Q: The target is the DUF3892 domain-containing protein from Kribbella: MSLASQSMVLVTAIRLANGHDDLDGVTTVRWEGNAGPEESSIGDLVVWIARSRGHAYLQWPSGQRGPRLQVANQRTRRSVRSGLTADGSDGLLSLPRF

The starting nanobody, numbered sequentially along its chain, is: DVQLVESGGGLVQPGGSLRLSCAASGDFYRDYIMGWYRQAPGKQRELVATILTSGSPIYADSVKGRFTISRDNAKNTVYLQMNSLRPEDTAVYYCNALVRIRVGIFEDYWGQGTLVTVSS

Predicted structure:
């Protein structure tokens, strides 16, 4: 059921905070688990990836697996990124909204 | 700034129990994920337990079934109940808070640590 019980997930959609259109505005991700779609806060994703060996990948609407999500570390600051797409934006921002 | 104060460490015999507490204080708002980490001599710091915003705990395999993390949101405090302690649980235990400072940006804060020694 929860992110805590998974070793790998496929992220399929994002939620942005009101008034945000950039990566730093992502509040929530939707991901596919064994029992169907689930949602997690971006903070839970930081902890799960960085501290408990969680593996997350984007899954494009086509069904193809995209790049791996990573926790970016700048000194003491943490955020989630997947890397740039061909158009120069982060792949998380190419996912459907919910 | 955030400050974390651990307490509850000490010397205990194998099979014994201890309860660690960590109180968070600071002047920022309360979006944080707290957890316990430990570092034994000669080893890297490792996750012991954390509690996600969903309420779901994550435990290291080595402590599952023996340790329980819990949180009192009114007191901004996280607890670690440690039962069936073993000598290999001997370590300095650190409280961590991962605090949201902007919508998608987080910052780690660490306590000074509390020593747990499990020895006859």
């Amino acid at each position: 059921m929860s992110l805590a019980s998974q070793s790998m997930v496929l992220v399929t959609a994002i939620r942005l905070a009101n008034g945000h259109d950039d990566l730093d505005g992502v509040t929530t991700v939707r991901w596919e688990g064994n029992a169907g779609p689930e949602e997690s806060s971006i903070g839970d994703l930081v902890v799960w990836i960085a501290r408990s060996r969680g593996h997350a990948y984007l899954q494009w609407p086509s069904g193809q697996r995209g790049p791996r999500l990573q926790v970016a570390n700048q000194r003491t600051r943490r955020s989630v990124r997947s890397g740039l797409t061909a158009d120069g934006s982060d792949g998380l921002l190419s996912l459907p909204r919910f | 700034d955030v400050q974390l104060v651990e307490s509850g460490g000490g010397l205990v015999q194998p099979g014994g129990s201890l309860r660690l507490s960590c109180a968070a204080s600071g002047d920022f708002y309360r979006d944080y994920i707290m957890g316990w980490y430990r570092q034994a001599p000669g080893k890297q710091r490792e996750l012991v337990a954390t509690i996600l915003t969903s309420g779901s705990p994550i435990y290291a395999d080595s402590v599952k079934g023996r340790f329980t993390i819990s949180r009192d949101n009114a007191k901004n405090t996280v607890y670690l109940q440690m039962n069936s302690l073993r000598p290999e649980d001997t370590a300095v235990y650190y409280c961590n808070a991962l605090v949201r400072i902007r919508v998608g940006i987080f910052e780690d804060y660490w306590g000074q640590g509390t020593l747990v020694t499990v020895s006859s």

A: Every effect on binding here, like every structure, is a computer prediction rather than a measurement.

Q: Is the interaction with the target likely to be reinforced by R30G, T53S and G104A together?

A: Yes, likely reinforced. In CDR3, Ala104 keeps glycine's backbone hydrogen bond to the target's Asp24 and adds packing against it. In CDR2, Ser53 preserves threonine's hydrogen bonds to the target's Ser41 and Asp44 but no longer packs against Asp44. Position 30 in CDR1 makes no lasting contact either way. The mutations come together, so none can take the credit, and all three enter the template, the best design so far.

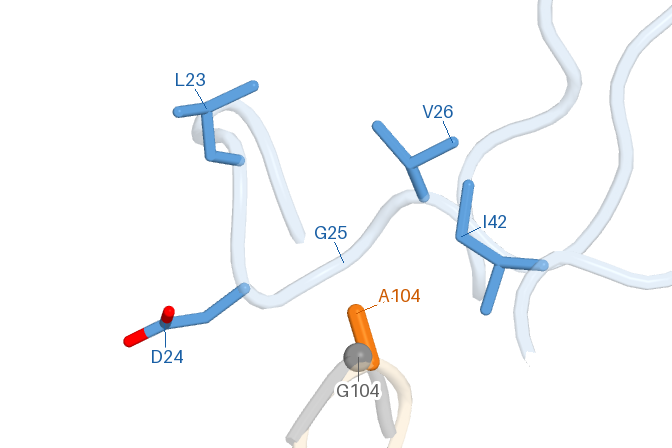
G104A near the target's Asp24, Gly25 and Val26, with the old side chain gray, the new one orange and target residues blue. Each close-up shows one of several predicted models, with close polar atoms joined by dashes; the discussion ignores those that don't recur across predictions.

Q: If I33E, R102L and A104G were made, would you call the result a stronger or weaker binder?

A: Much weaker, with no reliable binding mode predicted. The template's Ile33, in CDR1, rests on the target's Gly43, Asp44 and Val47, so glutamate would bring negative charge to a partly nonpolar patch beside an aspartate. That may outweigh any relief from removing the binder's Arg102 from beside the target's Arg77. Gly104 also gives up alanine's methyl group, and the effects cannot be separated.

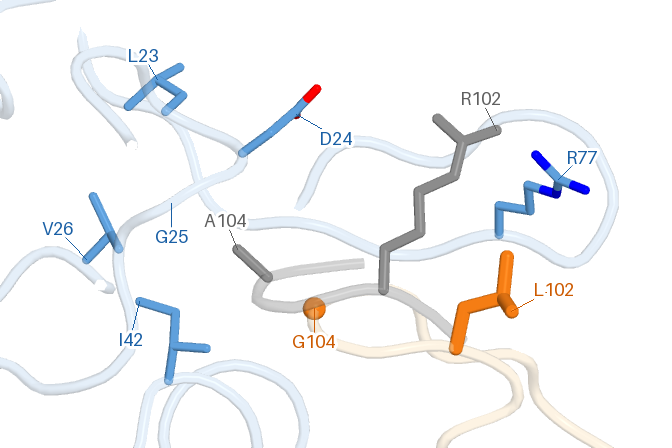
A104G and R102L overlaid on the template's pose, near the target's Asp24 and Arg77.

Q: How would binding shift if the binder took on L52V, V103K and D108W?

A: It would likely weaken sharply, and no dependable complex emerges. In the template, Leu52 lies against the target's Ala4, Asp44 and Val47, Val103 against its Ala17 and Gly25, and Asp108 forms salt bridges with its Arg51 and Arg78. The candidate shortens the first, charges the second and neutralizes the third, and any of these could be responsible.

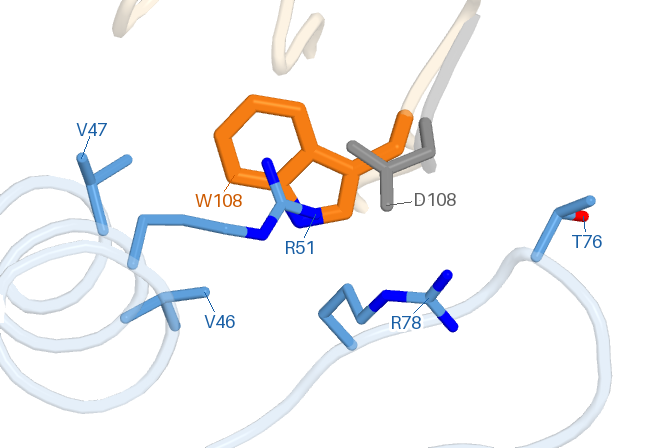
D108W overlaid on the template's pose, near the target's Arg51, Thr76 and Arg78.

Q: Is S56Y likely to reinforce the interaction?

A: No, it is likely undermined. Ser56 in CDR2 hydrogen-bonds to the target's Ser2, whereas tyrosine only leans against that residue. The ring's packing apparently fails to repay the lost bond, so serine stays.

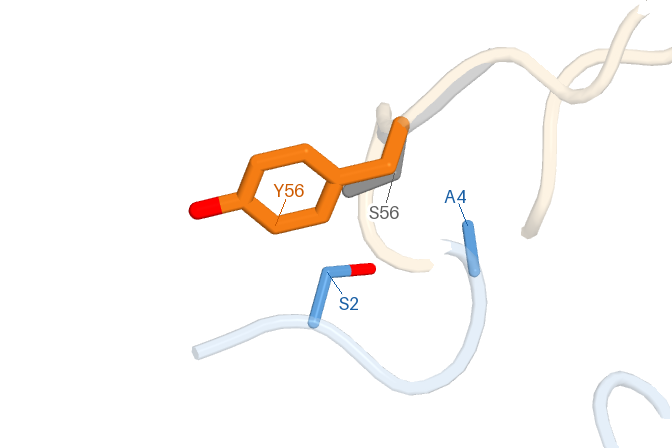
S56Y beside the target's Ser2 and Ala4.

Q: Would I101D make a stronger or weaker binder?

A: Far weaker, by prediction. Ile101 in CDR3 packs against the target's Arg77, and with aspartate no convincing pose remains. An opposite charge might seem a natural partner, but arginine also has a hydrocarbon stem, and nonpolar contact with it may be what matters here.

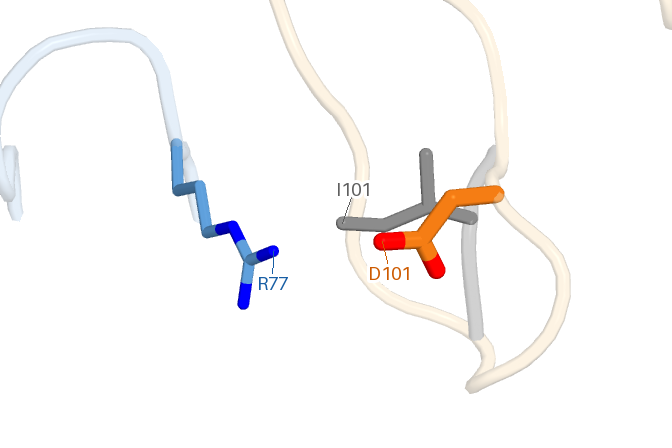
I101D overlaid on the template's pose, beside the target's Arg77.

Q: How would binding shift with I58L?

A: It would probably not shift. Ile58 in CDR2 touches the target's Ala4 and Ser52. Leucine keeps only the Ala4 contact, while the binder's framework Leu47 comes to rest on the target's Arg51. The similar side chains seem interchangeable, and the template keeps isoleucine.

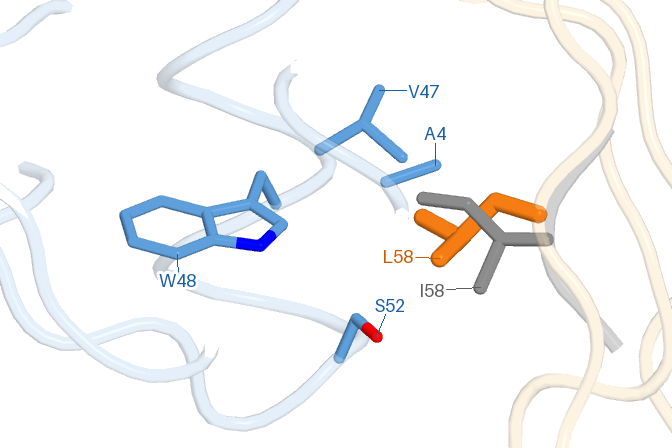
I58L with the target's Ala4, Val47, Trp48 and Ser52.

Q: Is the interaction likely to be reinforced by A104W?

A: No, it is likely to be badly undermined, with no trustworthy docking left. Ala104 sits close enough to the target's Asp24 for their backbones to hydrogen-bond. An indole ring is probably too large to fit without pushing the loop away.

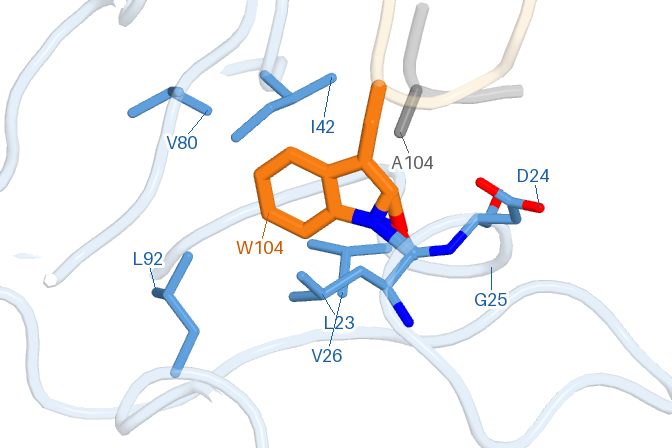
A104W with the target's Leu23, Asp24, Val26 and Ile42.

Q: If F106W were made, would the binder be stronger or weaker?

A: Stronger, the prediction says. Like phenylalanine, Trp106 in CDR3 lies on the target's helical Ile42 and Gly43 and shares a backbone hydrogen bond with its Arg78. The binder's Asn96 gains a hydrogen bond to the target's Arg51 and Leu98 reaches the target's Gly43, though the binder's Glu107 loses its salt bridge to the target's Arg77. The broader ring may cover the helix better, since glycine leaves room above it. Trp106 joins the template.

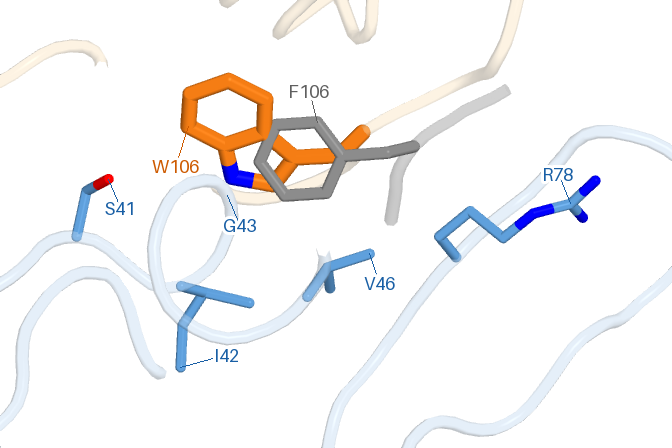
F106W with the target's Ile42, Gly43, Val46 and Arg78.

Q: What would L52A do to binding?

A: It would likely weaken it greatly, leaving no credible bound arrangement. Alanine probably cannot span the target's Ala4, Asp44 and Val47 as leucine does. This lone mutation suggests that the bulk of Leu52 is an important anchor for CDR2.

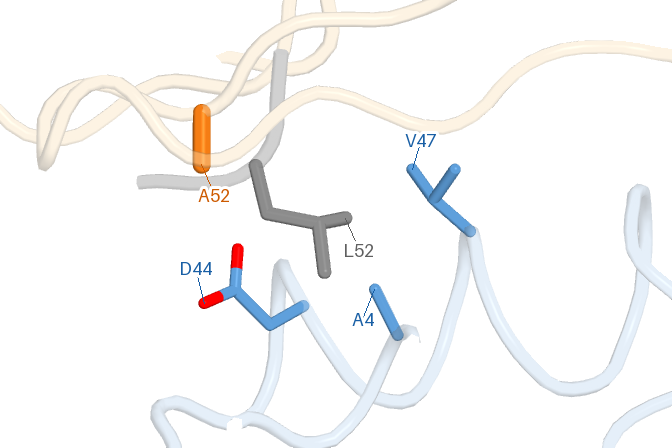
L52A overlaid on the template's pose, near the target's Ala4, Asp44 and Val47.

Q: Are L52R, P57Y and A104Y together likely to reinforce the interaction?

A: No, they likely undermine it severely, and the nanobody docks differently. Arg52 abandons leucine's patch and hydrogen-bonds to the backbone of the target's Glu32. Tyr104 meets the target's Arg53 and His55, where alanine touches its Gly25 and Thr27. Pro57 only grazes the target's Ala4, and Tyr57 finds no stable partner. The single mutations at 52 and 104 make those positions the likelier causes.

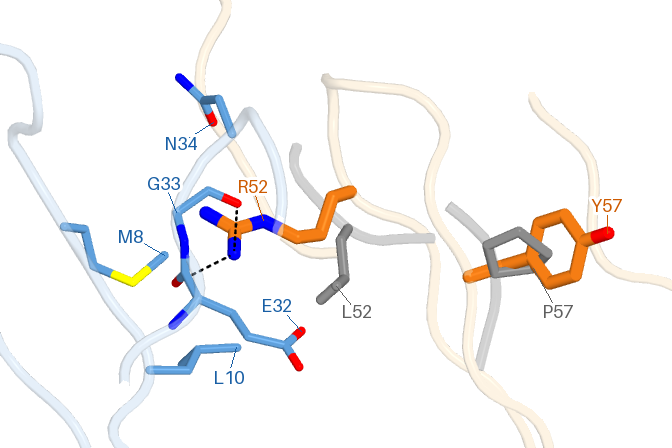
L52R and P57Y near the target's Met8, Leu10 and Glu32, with the old binder overlaid on the new pose.

Q: Would you call the binder stronger or weaker with L98F?

A: Considerably weaker, as modelled. Leu98 in CDR3 fits against the target's Gly43, Val46 and Arg78. Phenylalanine keeps these and adds Val47, so its own contacts do not explain the drop. The binder's Asp108 does stop packing on the target's Arg78, which may mean that the rigid ring crowds its neighbors.

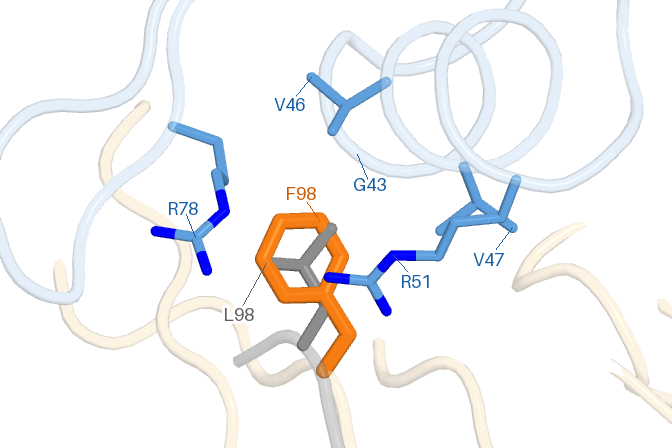
L98F with the target's Gly43, Val46, Val47 and Arg78.

Q: How would binding shift if the binder took on D108Q?

A: It would likely weaken a great deal. Gln108 retains the backbone hydrogen bond to the target's Thr76, but the salt bridges to the target's Arg51 and Arg78 give way to a plain hydrogen bond with Arg51. Some CDR2 hydrogen bonds to the target's Ser41 and Asp44 also disappear. This site between arginines appears to need a negative charge.

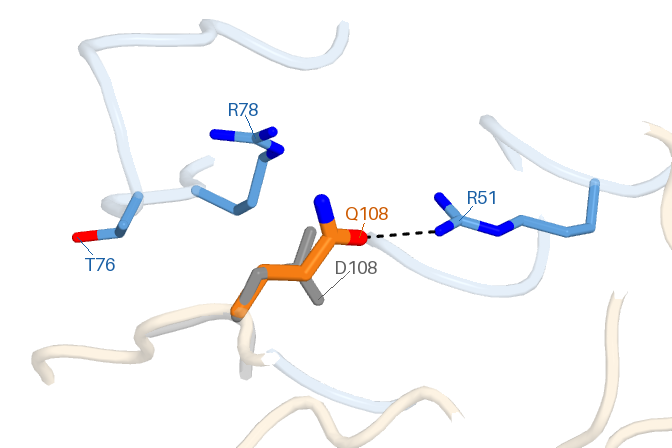
D108Q with the target's Arg51, Thr76 and Arg78.

Q: Is the interaction likely to be reinforced by V103P?

A: Yes, likely reinforced. In the current template Val103 touches only the target's Ala17, while proline also reaches its Gly25. The binder's Ala104 gains contact with the target's Val26 and Glu107 regains its salt bridge to the target's Arg77, although the binder's Asn96 loses its hydrogen bond. Proline restricts the backbone and may hold CDR3 in a shape that fits. It is carried forward.

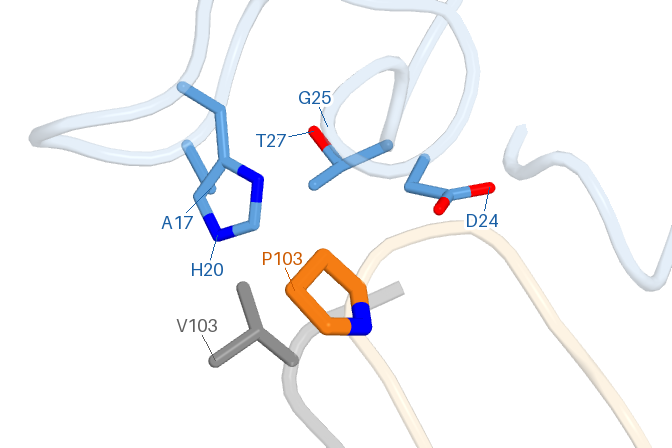
V103P with the target's Ala17, His20, Asp24 and Gly25.

Q: Would P57L give a stronger or weaker binder?

A: Neither; predicted binding is comparable to before. Proline and leucine both just brush the target's Ala4, so this CDR2 position seems to contribute little. The template keeps proline.

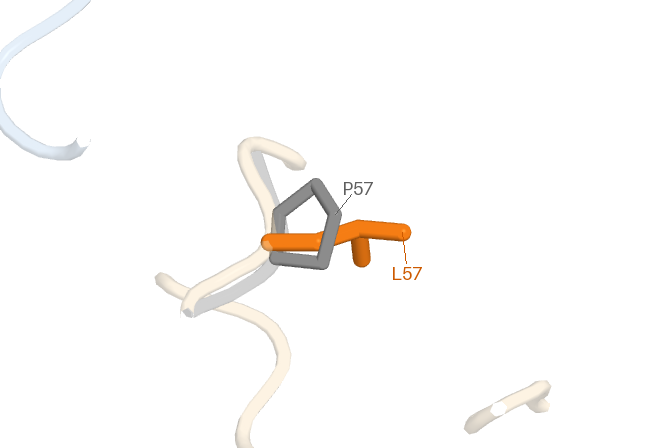
P57L, with no target residue close enough to be drawn.

Q: How would binding shift with S53D?

A: It would probably stay about level. Asp53 keeps the hydrogen bond to the target's Ser41 and the backbone bond to its Asp44, but replaces serine's side-chain bond to Asp44 with a nearby like charge. The binder's Ser54 picks up a hydrogen bond to Asp44, which may compensate. Serine remains in the template.

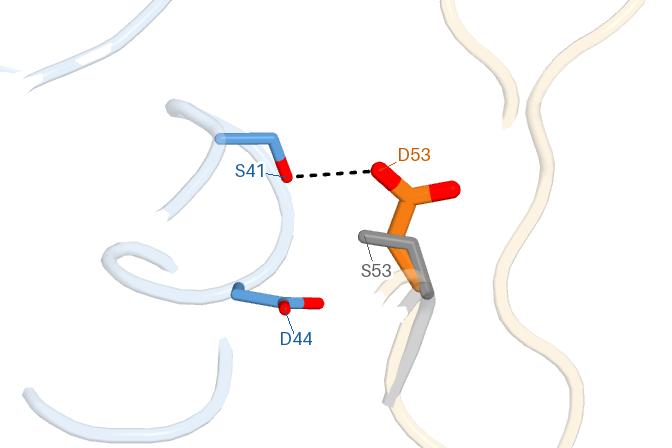
S53D with the target's Ser41 and Asp44.

Q: Is R102K likely to reinforce the interaction?

A: No, it is likely left as is. Lysine, like arginine, puts a positive charge near the target's Arg77, so any repulsion presumably persists. The mutation is not kept.

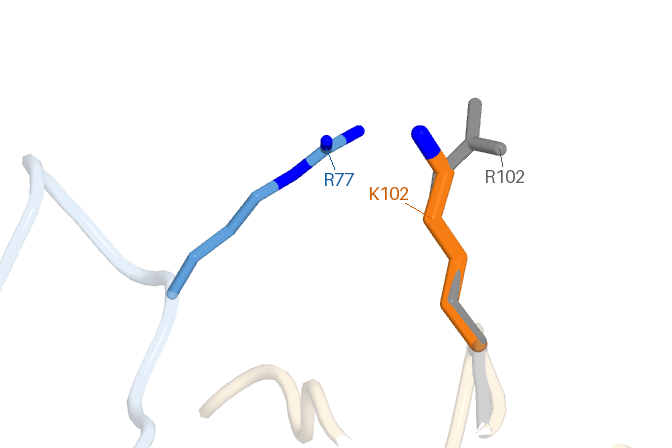
R102K beside the target's Arg77.

Q: If S54G, I58L and R102Y were made, would the result be a stronger or weaker binder?

A: Much weaker, with no well-defined complex predicted. I58L alone made little difference, which points toward the other mutations or the combination. Ser54 hydrogen-bonds through its backbone to the target's Asp44, and glycine could loosen that turn. Tyr102 removes the like charge near the target's Arg77 but introduces a bulky ring. Their shares are unresolved.

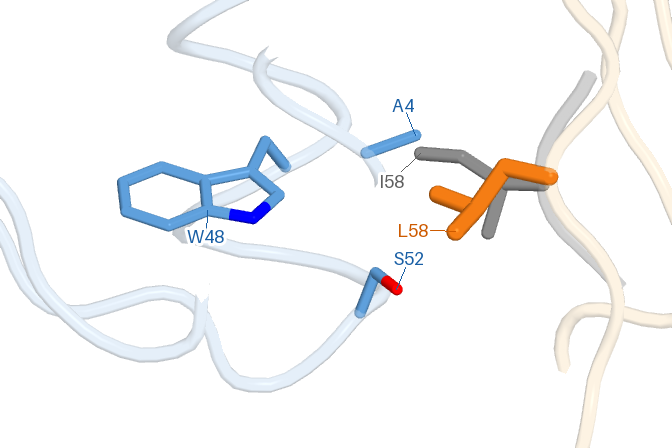
I58L overlaid on the template's pose, near the target's Ala4, Trp48 and Ser52.

Q: How would binding shift with Y29F?

A: It would probably not shift. Neither ring at this CDR1 position stays in contact with the target, so dropping the hydroxyl seems immaterial. Tyrosine stays.

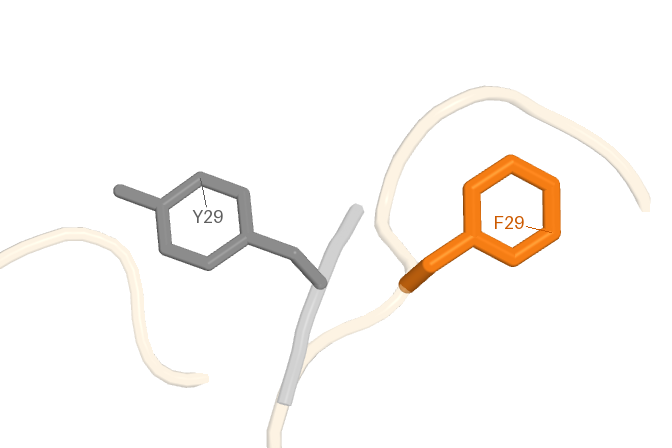
Y29F, with no target residue near enough to be shown.

Q: Which design is best overall?

A: The template carrying R30G, T53S, V103P, G104A and F106W. It has a confidently modelled interface and is predicted to bind far better than the starting nanobody.

Its sequence is: DVQLVESGGGLVQPGGSLRLSCAASGDFYGDYIMGWYRQAPGKQRELVATILSSGSPIYADSVKGRFTISRDNAKNTVYLQMNSLRPEDTAVYYCNALVRIRPAIWEDYWGQGTLVTVSS

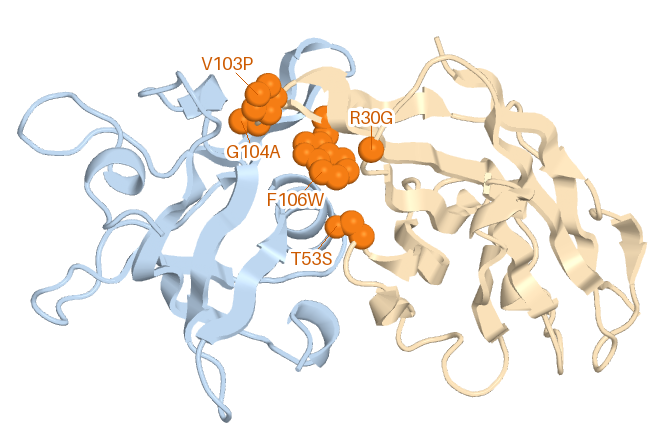
The final complex, with the target pale blue, the binder pale orange and side chains that differ from the start as orange spheres.

Q: What does this target want from a binder?

A: The predictions favor well-fitted nonpolar side chains along the target's helix from Ile42 to Val47: the binder's Ile33, Leu52, Leu98 and Trp106. They favor a negative charge at binder position 108, between the target's Arg51 and Arg78, and nonpolar packing from Ile101 against the target's Arg77. Compact residues, Pro103 and Ala104, suit the target's surface around Asp24 and Gly25, while small polar ones at 53, 54 and 56 supply hydrogen bonds to its Ser41, Asp44 and Ser2.

The modelled results argue against shrinking the binder's Leu52, neutralizing Asp108, placing an acid at 101, or putting aromatic rings at 56, 98 or 104. Conservative mutations at 29, 58 and 102, and leucine at 57, appear tolerated but bring no predicted gain.